The target was Gibberellin-regulated protein 13 from Arabidopsis thaliana: AHMHFLINVCAECETKSAIPPLLECGPRCGDRCSNTQYKKPCLFFCNKCCNKCLCVPPGTYGNKQVCPCYNNWKTKSGGPKCP

The starting antibody Fv, numbered sequentially along each chain, was: VH: EVQLVESGGGLVQPGGSLRLSCAASGFTEEYAVMNWVRQAPGKGLEWVGEIMPLGVSHTTHYAESVKGRFTISRDDSKNSLYLQMNSLKTEDTAVYYCAREHMSDDDDDDDDDESSPWGQGTTVTVSS VL: DIVMTQTPLSLSVTPGQPASISCKSSQSLLSFNGITYLNWVLQKPGQSPQRLIYEASNRASGVPDRFSGSGSGTDFTLKISRVEAEDVGVYYCMQSLADLTFGQGTKLEIK

This is the structural model for those sequences.
Amino acid sequence: AHMHFLINVCAECETKSAIPPLLECGPRCGDRCSNTQYKKPCLFFCNKCCNKCLCVPPGTYGNKQVCPCYNNWKTKSGGPKCP
Amino acid sequence: EVQLVESGGGLVQPGGSLRLSCAASGFTEEYAVMNWVRQAPGKGLEWVGEIMPLGVSHTTHYAESVKGRFTISRDDSKNSLYLQMNSLKTEDTAVYYCAREHMSDDDDDDDDDESSPWGQGTTVTVSS
Amino acid sequence: DIVMTQTPLSLSVTPGQPASISCKSSQSLLSFNGITYLNWVLQKPGQSPQRLIYEASNRASGVPDRFSGSGSGTDFTLKISRVEAEDVGVYYCMQSLADLTFGQGTKLEIK
């Protein structure tokens, strides 16, 4: 009974983990970059930023305040590092 | 020093196959977008295809003229890029170059100066 | 595909005189980060291509300062302030915002 309960708890974890992982940068950046005219640099830098920040803003633009690391990363020239 | 060296070119009959290699040294190919570009005799440069770095799942894209016949792969542990060419046509006769695409970040540690990202080329001749 | 259109396709220049090559893209090459992904490549006779200019205006390592790139959006120019004999070859503009595409090339000759 106790072992079956632990198995059920793990099954619930697997069910919740079936929601697309927030840490999978590839799919998240694919969505982020899905509607842009600069897709290649978008994908390249989104994945670079996601690998460091473990966060990608929702939507195809804006909302960077949800991901402070992603939002605050700037290039040497002061422009955004992350799309 | 950054260096790209292509090999594997040669003479082949129409319908045949060849596999080209590109050995990279002086940089970590693992993080680079790599391209194959070709040049037919007396003609301009023509993009053949690309392979993205592992961080973008090594996805590939191809020119319409080669799609379905050519396959690009990379072995990051050997710093090597490959072009498998099947069902070759006389129109595929060209010098084939591998090239590193400049998609650098704008870090303070980066001087933004680098040598040419093109290899010397390897010649493929498709003829009866 | 992003179409790159070069003019002129051929250029004959007296040594010491300036030269100018135009490149037009079918869409803007400006990215989210303020970088314009436009390159100029030179292929000298019998040699492989070599990069001259990246990000529209930055000279690659070892490229003389007589070469300069300018432009934004869809219109770009390569200038050589004083053409020398070693500058002969074919100049290509190339965009790297998407799958690489090249202009038709501009052959530079000494008159």

Every structure and binding outcome here was predicted by computer, and none was measured.

The first mutant changed heavy serine 104 to tyrosine and light leucine 97 to arginine, and predicted affinity decreased. Heavy Tyr104, like the serine, only grazed target Phe45. Light Arg97 gained hydrogen bonds to the target backbone but gave up the leucine's packing against Pro41, perhaps a costly trade. The starting design remained the template, the best so far and the basis for further swaps.

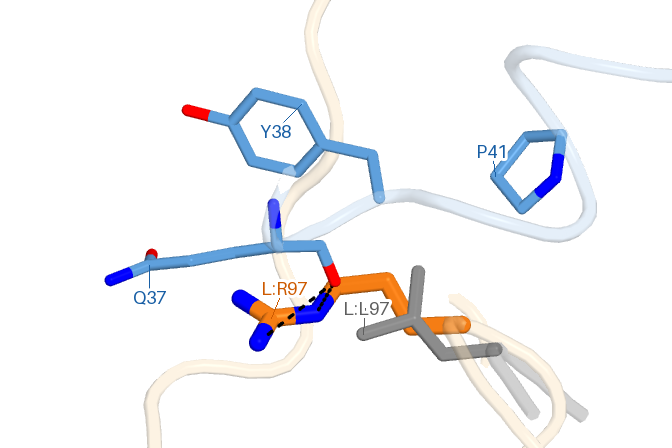
Light leucine 97 to arginine beside target Gln37, Tyr38 and Pro41, with the old side chain gray, the new one orange and the target blue. Throughout, dashed lines are the polar contacts of just the one model drawn; the text follows the consensus of the predictions, so the two can differ.

Swapping heavy glycine 55 to glutamine, aspartate 105 to tyrosine and aspartate 106 to tryptophan gave a poorer predicted binder. All three newcomers found packing partners, but the salt bridges from heavy Asp105 to target Lys48 and Lys81 disappeared. Aromatic bulk may have suited this lysine-rich patch less well.

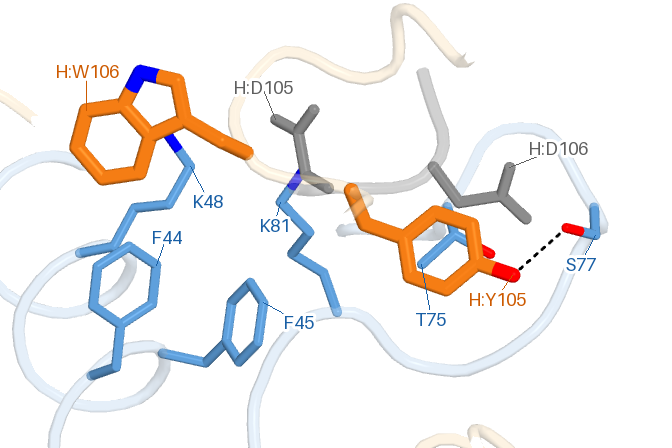
Heavy aspartate 105 to tyrosine and aspartate 106 to tryptophan near target Phe44, Lys48 and Lys81, with the old binder overlaid on the new pose.

With heavy aspartate 105 to glutamine, heavy aspartate 106 to threonine and light serine 31 to isoleucine, predicted affinity was essentially unchanged. Light Ile31 still met target Tyr38 and Pro41, while heavy Gln105 and Thr106 lay against target Lys76 and Lys81, respectively. The lost salt bridges were apparently dispensable in this combination.

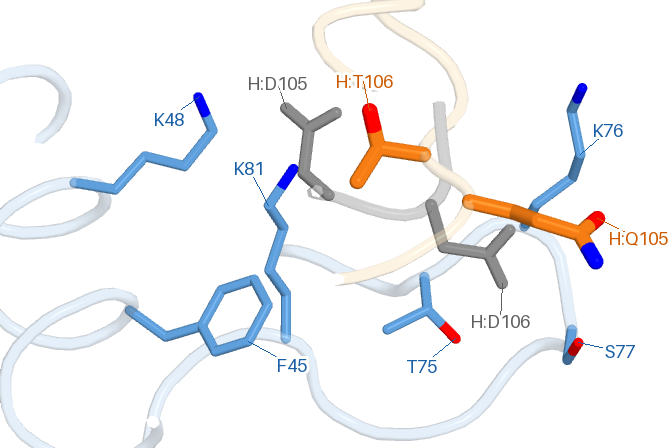
Heavy aspartate 105 to glutamine and aspartate 106 to threonine near target Lys48, Lys76 and Lys81.

Heavy glutamate 50 to leucine with light aspartate 99 to tryptophan left predicted affinity about level. The heavy swap removed a salt bridge to target Lys40, while the tryptophan spread across target Lys39, Lys40 and Leu43, possibly compensating.

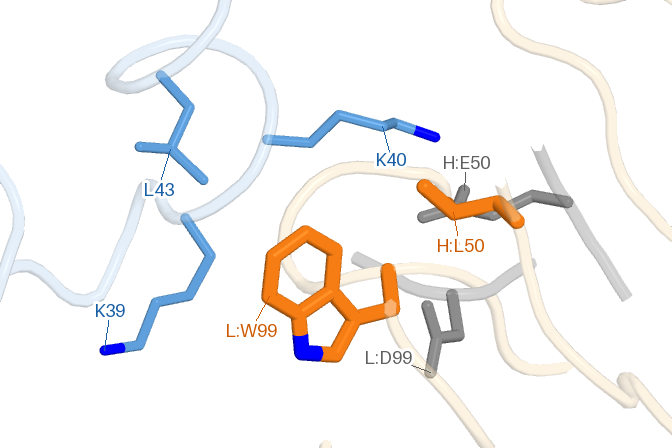
Light aspartate 99 to tryptophan and heavy glutamate 50 to leucine around target Lys39, Lys40 and Leu43.

The next mutant combined heavy aspartate 112 to tyrosine, light tyrosine 37 to tryptophan and light alanine 98 to histidine, and its predicted affinity was lower. Light Trp37 added target Phe45 to its Pro41 contact, light His98 reached the backbone of target Gln37, and heavy Tyr112 found no lasting partner. Those gains did not explain the decline, although heavy Met103 lost touch with target Lys40.

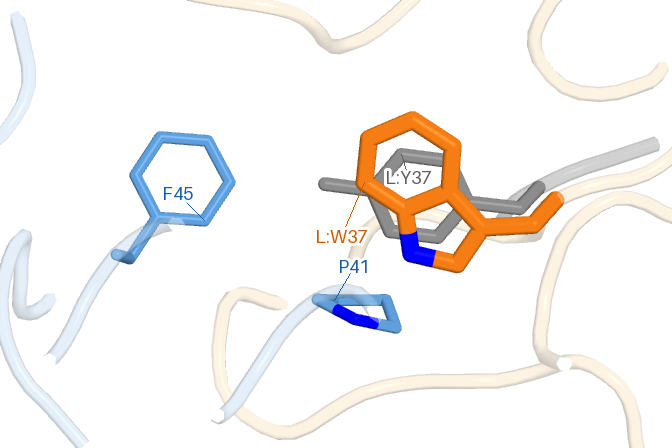
Light tyrosine 37 to tryptophan beside target Pro41 and Phe45.

After heavy aspartate 106 to tryptophan, light phenylalanine 32 to leucine and light alanine 98 to glutamine, predicted affinity decreased sharply. The complex could not be modelled reliably. In the template, light Phe32 had covered target Tyr38, Pro41, Phe45 and Pro80 through Pro83, so losing its ring was a plausible but unproven cause.

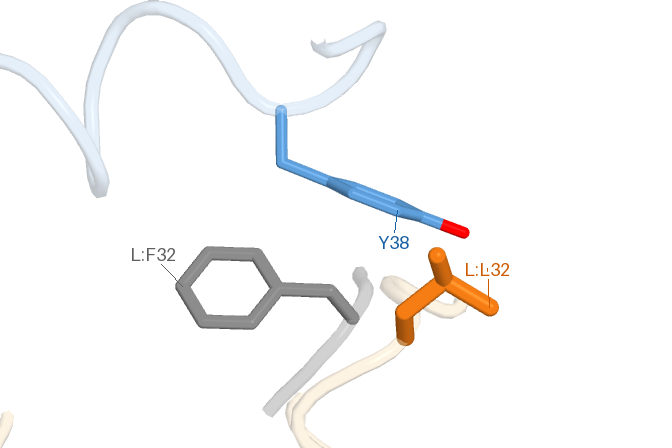
Light phenylalanine 32 to leucine near target Tyr38, with the old binder overlaid on the new pose.

Changing light asparagine 33 to leucine and tyrosine 37 to methionine produced a far poorer predicted binder. The asparagine had skimmed target Phe45 and Pro80, and the tyrosine had rested on Pro41. Aromatic rings stack well on proline, but the mutant's placement was too uncertain to show what had been lost.

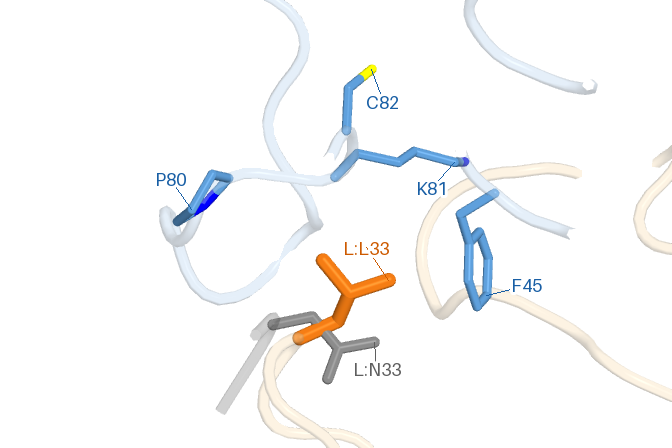
Light asparagine 33 to leucine near target Phe45, Pro80, Lys81 and Cys82.

Heavy proline 53 to serine and serine 104 to arginine, with light asparagine 33 to aspartate and leucine 97 to valine, made little difference to predicted affinity. Light Val97 preserved packing against target Tyr38 and Pro41 and added a backbone hydrogen bond to Lys40. Heavy Ser53 eased away from target Phe44, which heavy Tyr31 picked up, and the other swaps stayed peripheral.

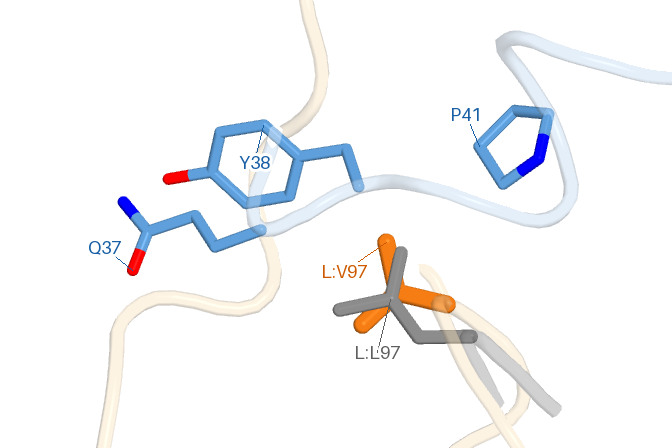
Light leucine 97 to valine beside target Gln37, Tyr38 and Pro41.

For heavy methionine 103 to phenylalanine and aspartate 106 to glutamate, predicted affinity held steady. Both largely reproduced the old contacts, the ring lying on target Lys40, Pro41 and Phe44 and the longer acid on Thr75 and Lys76.

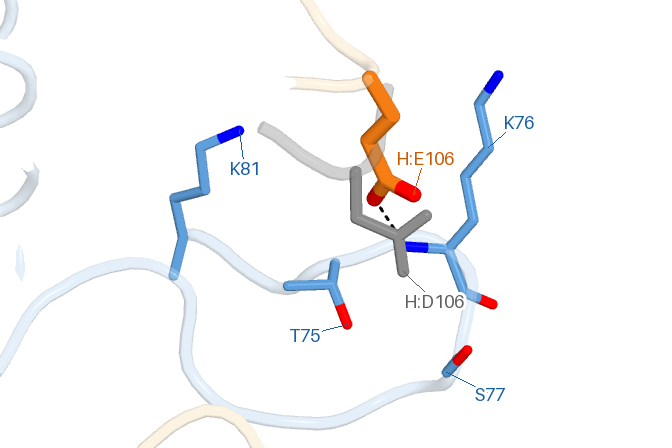
Heavy aspartate 106 to glutamate near target Thr75, Lys76, Ser77 and Lys81.

A mutant carrying heavy valine 33 to glutamine, light glutamine 27 to serine and light alanine 98 to aspartate had much lower predicted affinity. Heavy Gln33 left target Phe44, light Asp98 lost the alanine's backbone hydrogen bond to target Lys40, and light Ser27 remained marginal. Heavy Glu101 also lost its salt bridge to that lysine, suggesting a disturbed fit around it.

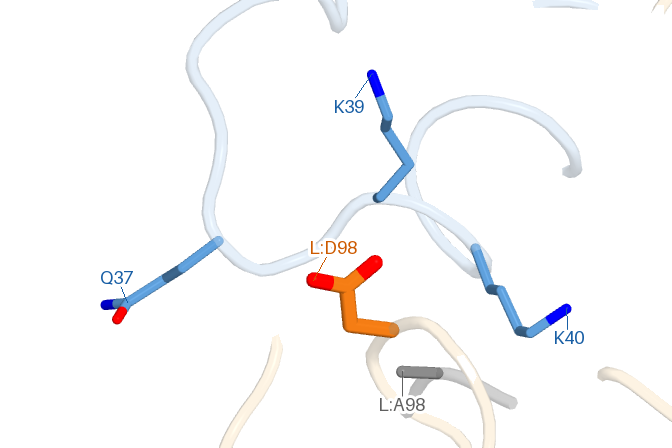
Light alanine 98 to aspartate near target Gln37, Lys39 and Lys40.

Swapping light leucine 97 to valine and alanine 98 to serine gave a comparable predicted binder. The valine still covered target Tyr38 and Pro41, and the small serine kept the backbone hydrogen bond to target Lys40.

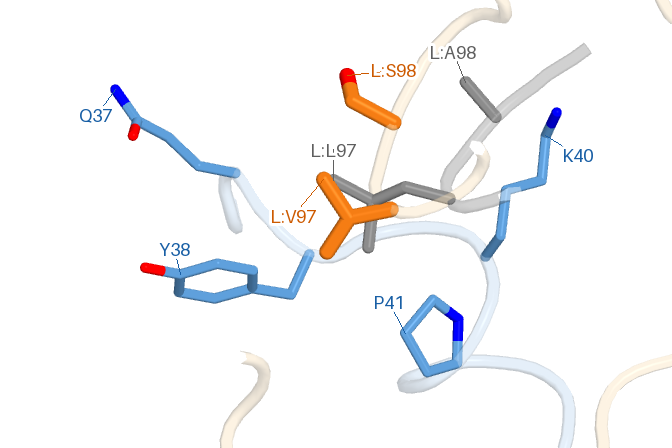
Light leucine 97 to valine and alanine 98 to serine beside target Tyr38, Lys40 and Pro41.

When heavy valine 33 to threonine accompanied light leucine 97 to valine and alanine 98 to serine, predicted affinity decreased. Comparison with the previous mutant implicated the threonine. It made no contact with target Phe44, but neither had the valine in that mutant. The cost may have been indirect, since light Phe32 slipped off target Tyr38 and Lys81.

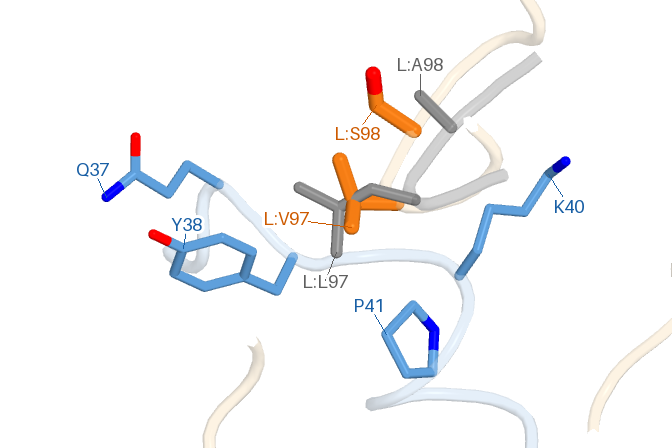
Light leucine 97 to valine and alanine 98 to serine with target Gln37, Tyr38, Lys40 and Pro41.

Four heavy swaps, methionine 52 to tyrosine, glutamate 101 to tyrosine, aspartate 106 to threonine and aspartate 108 to glutamate, scarcely moved predicted affinity. Heavy Tyr52 shifted from target Lys40 to Leu43, and heavy Glu108 took up target Lys76 as heavy Thr106 withdrew. The salt bridge from heavy Glu101 to target Lys40 vanished without an evident net cost.

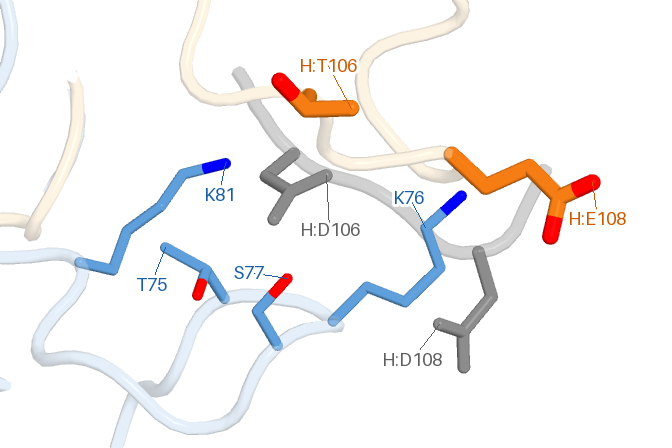
Heavy aspartate 106 to threonine and aspartate 108 to glutamate near target Thr75, Lys76, Ser77 and Lys81.

Heavy valine 33 to threonine, joined by light asparagine 33 to aspartate, serine 96 to threonine and leucine 97 to valine, made a poorer predicted binder. Heavy Thr33 met target Lys40 instead of Phe44, light Val97 kept the leucine's packing, and the other swaps made only glancing contact. Light Phe32 again lost target Tyr38 and Lys81, which may have mattered.

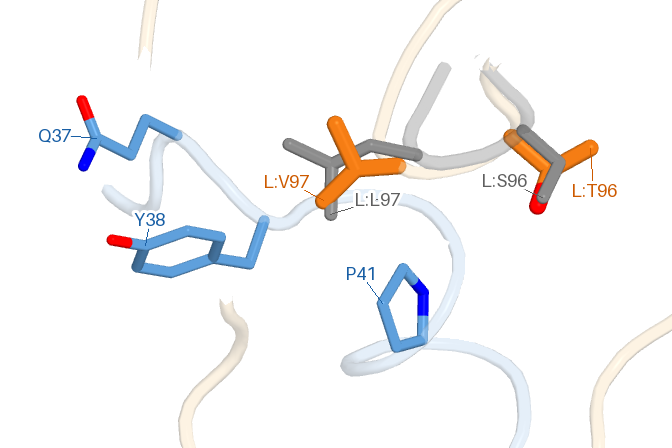
Light leucine 97 to valine and serine 96 to threonine near target Gln37, Tyr38 and Pro41.

With heavy valine 33 to serine, methionine 103 to tyrosine and serine 104 to arginine, predicted affinity increased. Heavy Tyr103 occupied the methionine's place on target Lys40, Pro41 and Phe44, while heavy Ser33 had no stable contact and heavy Arg104 merely brushed target Phe45. The tyrosine may have fitted better, but phenylalanine had brought no gain in another combination, and no swap was isolated. This mutant became the template.

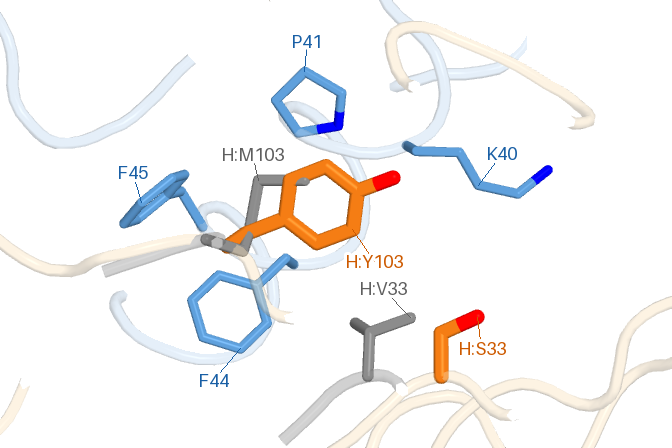
Heavy methionine 103 to tyrosine and valine 33 to serine near target Lys40, Pro41, Phe44 and Phe45.

On that template, heavy valine 56 to threonine, glutamate 101 to tryptophan and histidine 102 to arginine, plus light leucine 97 to valine, yielded similar predicted affinity. Heavy Arg102 gained packing against target Phe44 but approached the like-charged Lys48, effects that may have cancelled. Heavy Thr56 lost target Leu43, light Val97 lost target Pro41, and heavy Trp101 hardly reached the target.

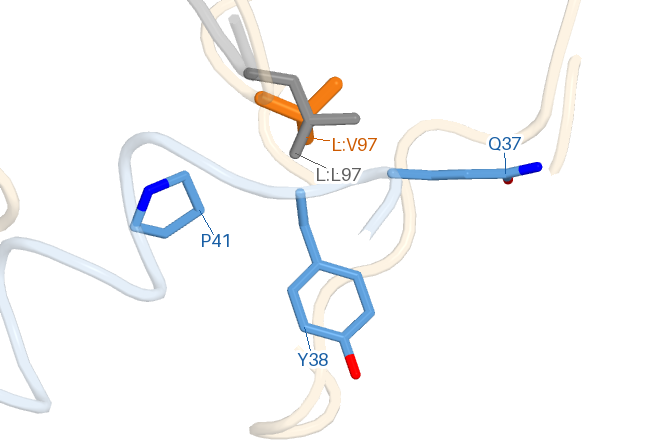
Light leucine 97 to valine with target Gln37, Tyr38 and Pro41.

Combining heavy histidine 102 to arginine and aspartate 106 to glutamate with light serine 96 to isoleucine and leucine 97 to valine gave a better predicted binder. The aspartate had hydrogen-bonded only to the backbone of target Lys76, whereas heavy Glu106 packed against and hydrogen-bonded to target Thr75 and Ser77. The other three positions showed no change in contacts, making the acid's longer reach a possible explanation. All four swaps entered the template.

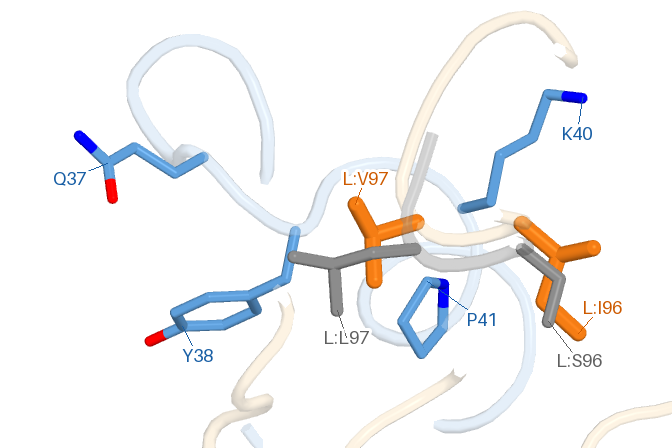
Light leucine 97 to valine and serine 96 to isoleucine near target Tyr38, Lys40 and Pro41.

After heavy alanine 32 to valine and light leucine 100 to threonine, predicted affinity was slightly higher. The alanine had grazed target Phe44, but neither new residue touched the target consistently, so the contacts left the gain unexplained. Both swaps were kept.

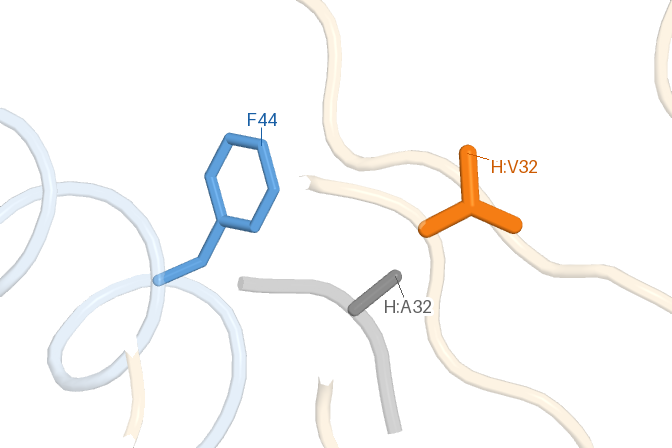
Heavy alanine 32 to valine near target Phe44.

That mutant was the best overall and a far better predicted binder than the start. It carried heavy Val32, Ser33, Arg102, Tyr103, Arg104 and Glu106 with light Ile96, Val97 and Thr100: VH: EVQLVESGGGLVQPGGSLRLSCAASGFTEEYVSMNWVRQAPGKGLEWVGEIMPLGVSHTTHYAESVKGRFTISRDDSKNSLYLQMNSLKTEDTAVYYCARERYRDEDDDDDDDESSPWGQGTTVTVSS VL: DIVMTQTPLSLSVTPGQPASISCKSSQSLLSFNGITYLNWVLQKPGQSPQRLIYEASNRASGVPDRFSGSGSGTDFTLKISRVEAEDVGVYYCMQIVADTTFGQGTKLEIK

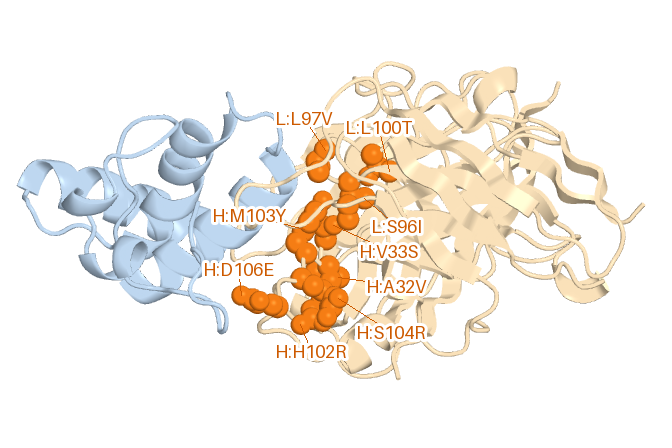
The whole final complex, with the target pale blue, the binder pale orange and side chains that differed from the start as orange spheres.

Taken together, the predictions favored aromatic and nonpolar cover for target Tyr38, Pro41, Phe44 and Phe45. Light Phe32 and Tyr37 and heavy Tyr31 and Tyr103 supplied the rings, and leucine or valine suited light position 97. Around that core they favored acids, with heavy Glu50 and light Asp99 at target Lys40, heavy Asp105 and Asp107 at target Lys81, and heavy Glu106 at target Thr75 and Ser77, although individual salt bridges could be traded away.

The predictions argued against threonine at heavy position 33, where valine or serine was acceptable. With less certainty, because the swaps came in groups, they also disfavored glutamine there, replacement of light Phe32 or Tyr37, large aromatics at heavy positions 105 and 106, arginine at light position 97, and side chains larger than serine at light position 98.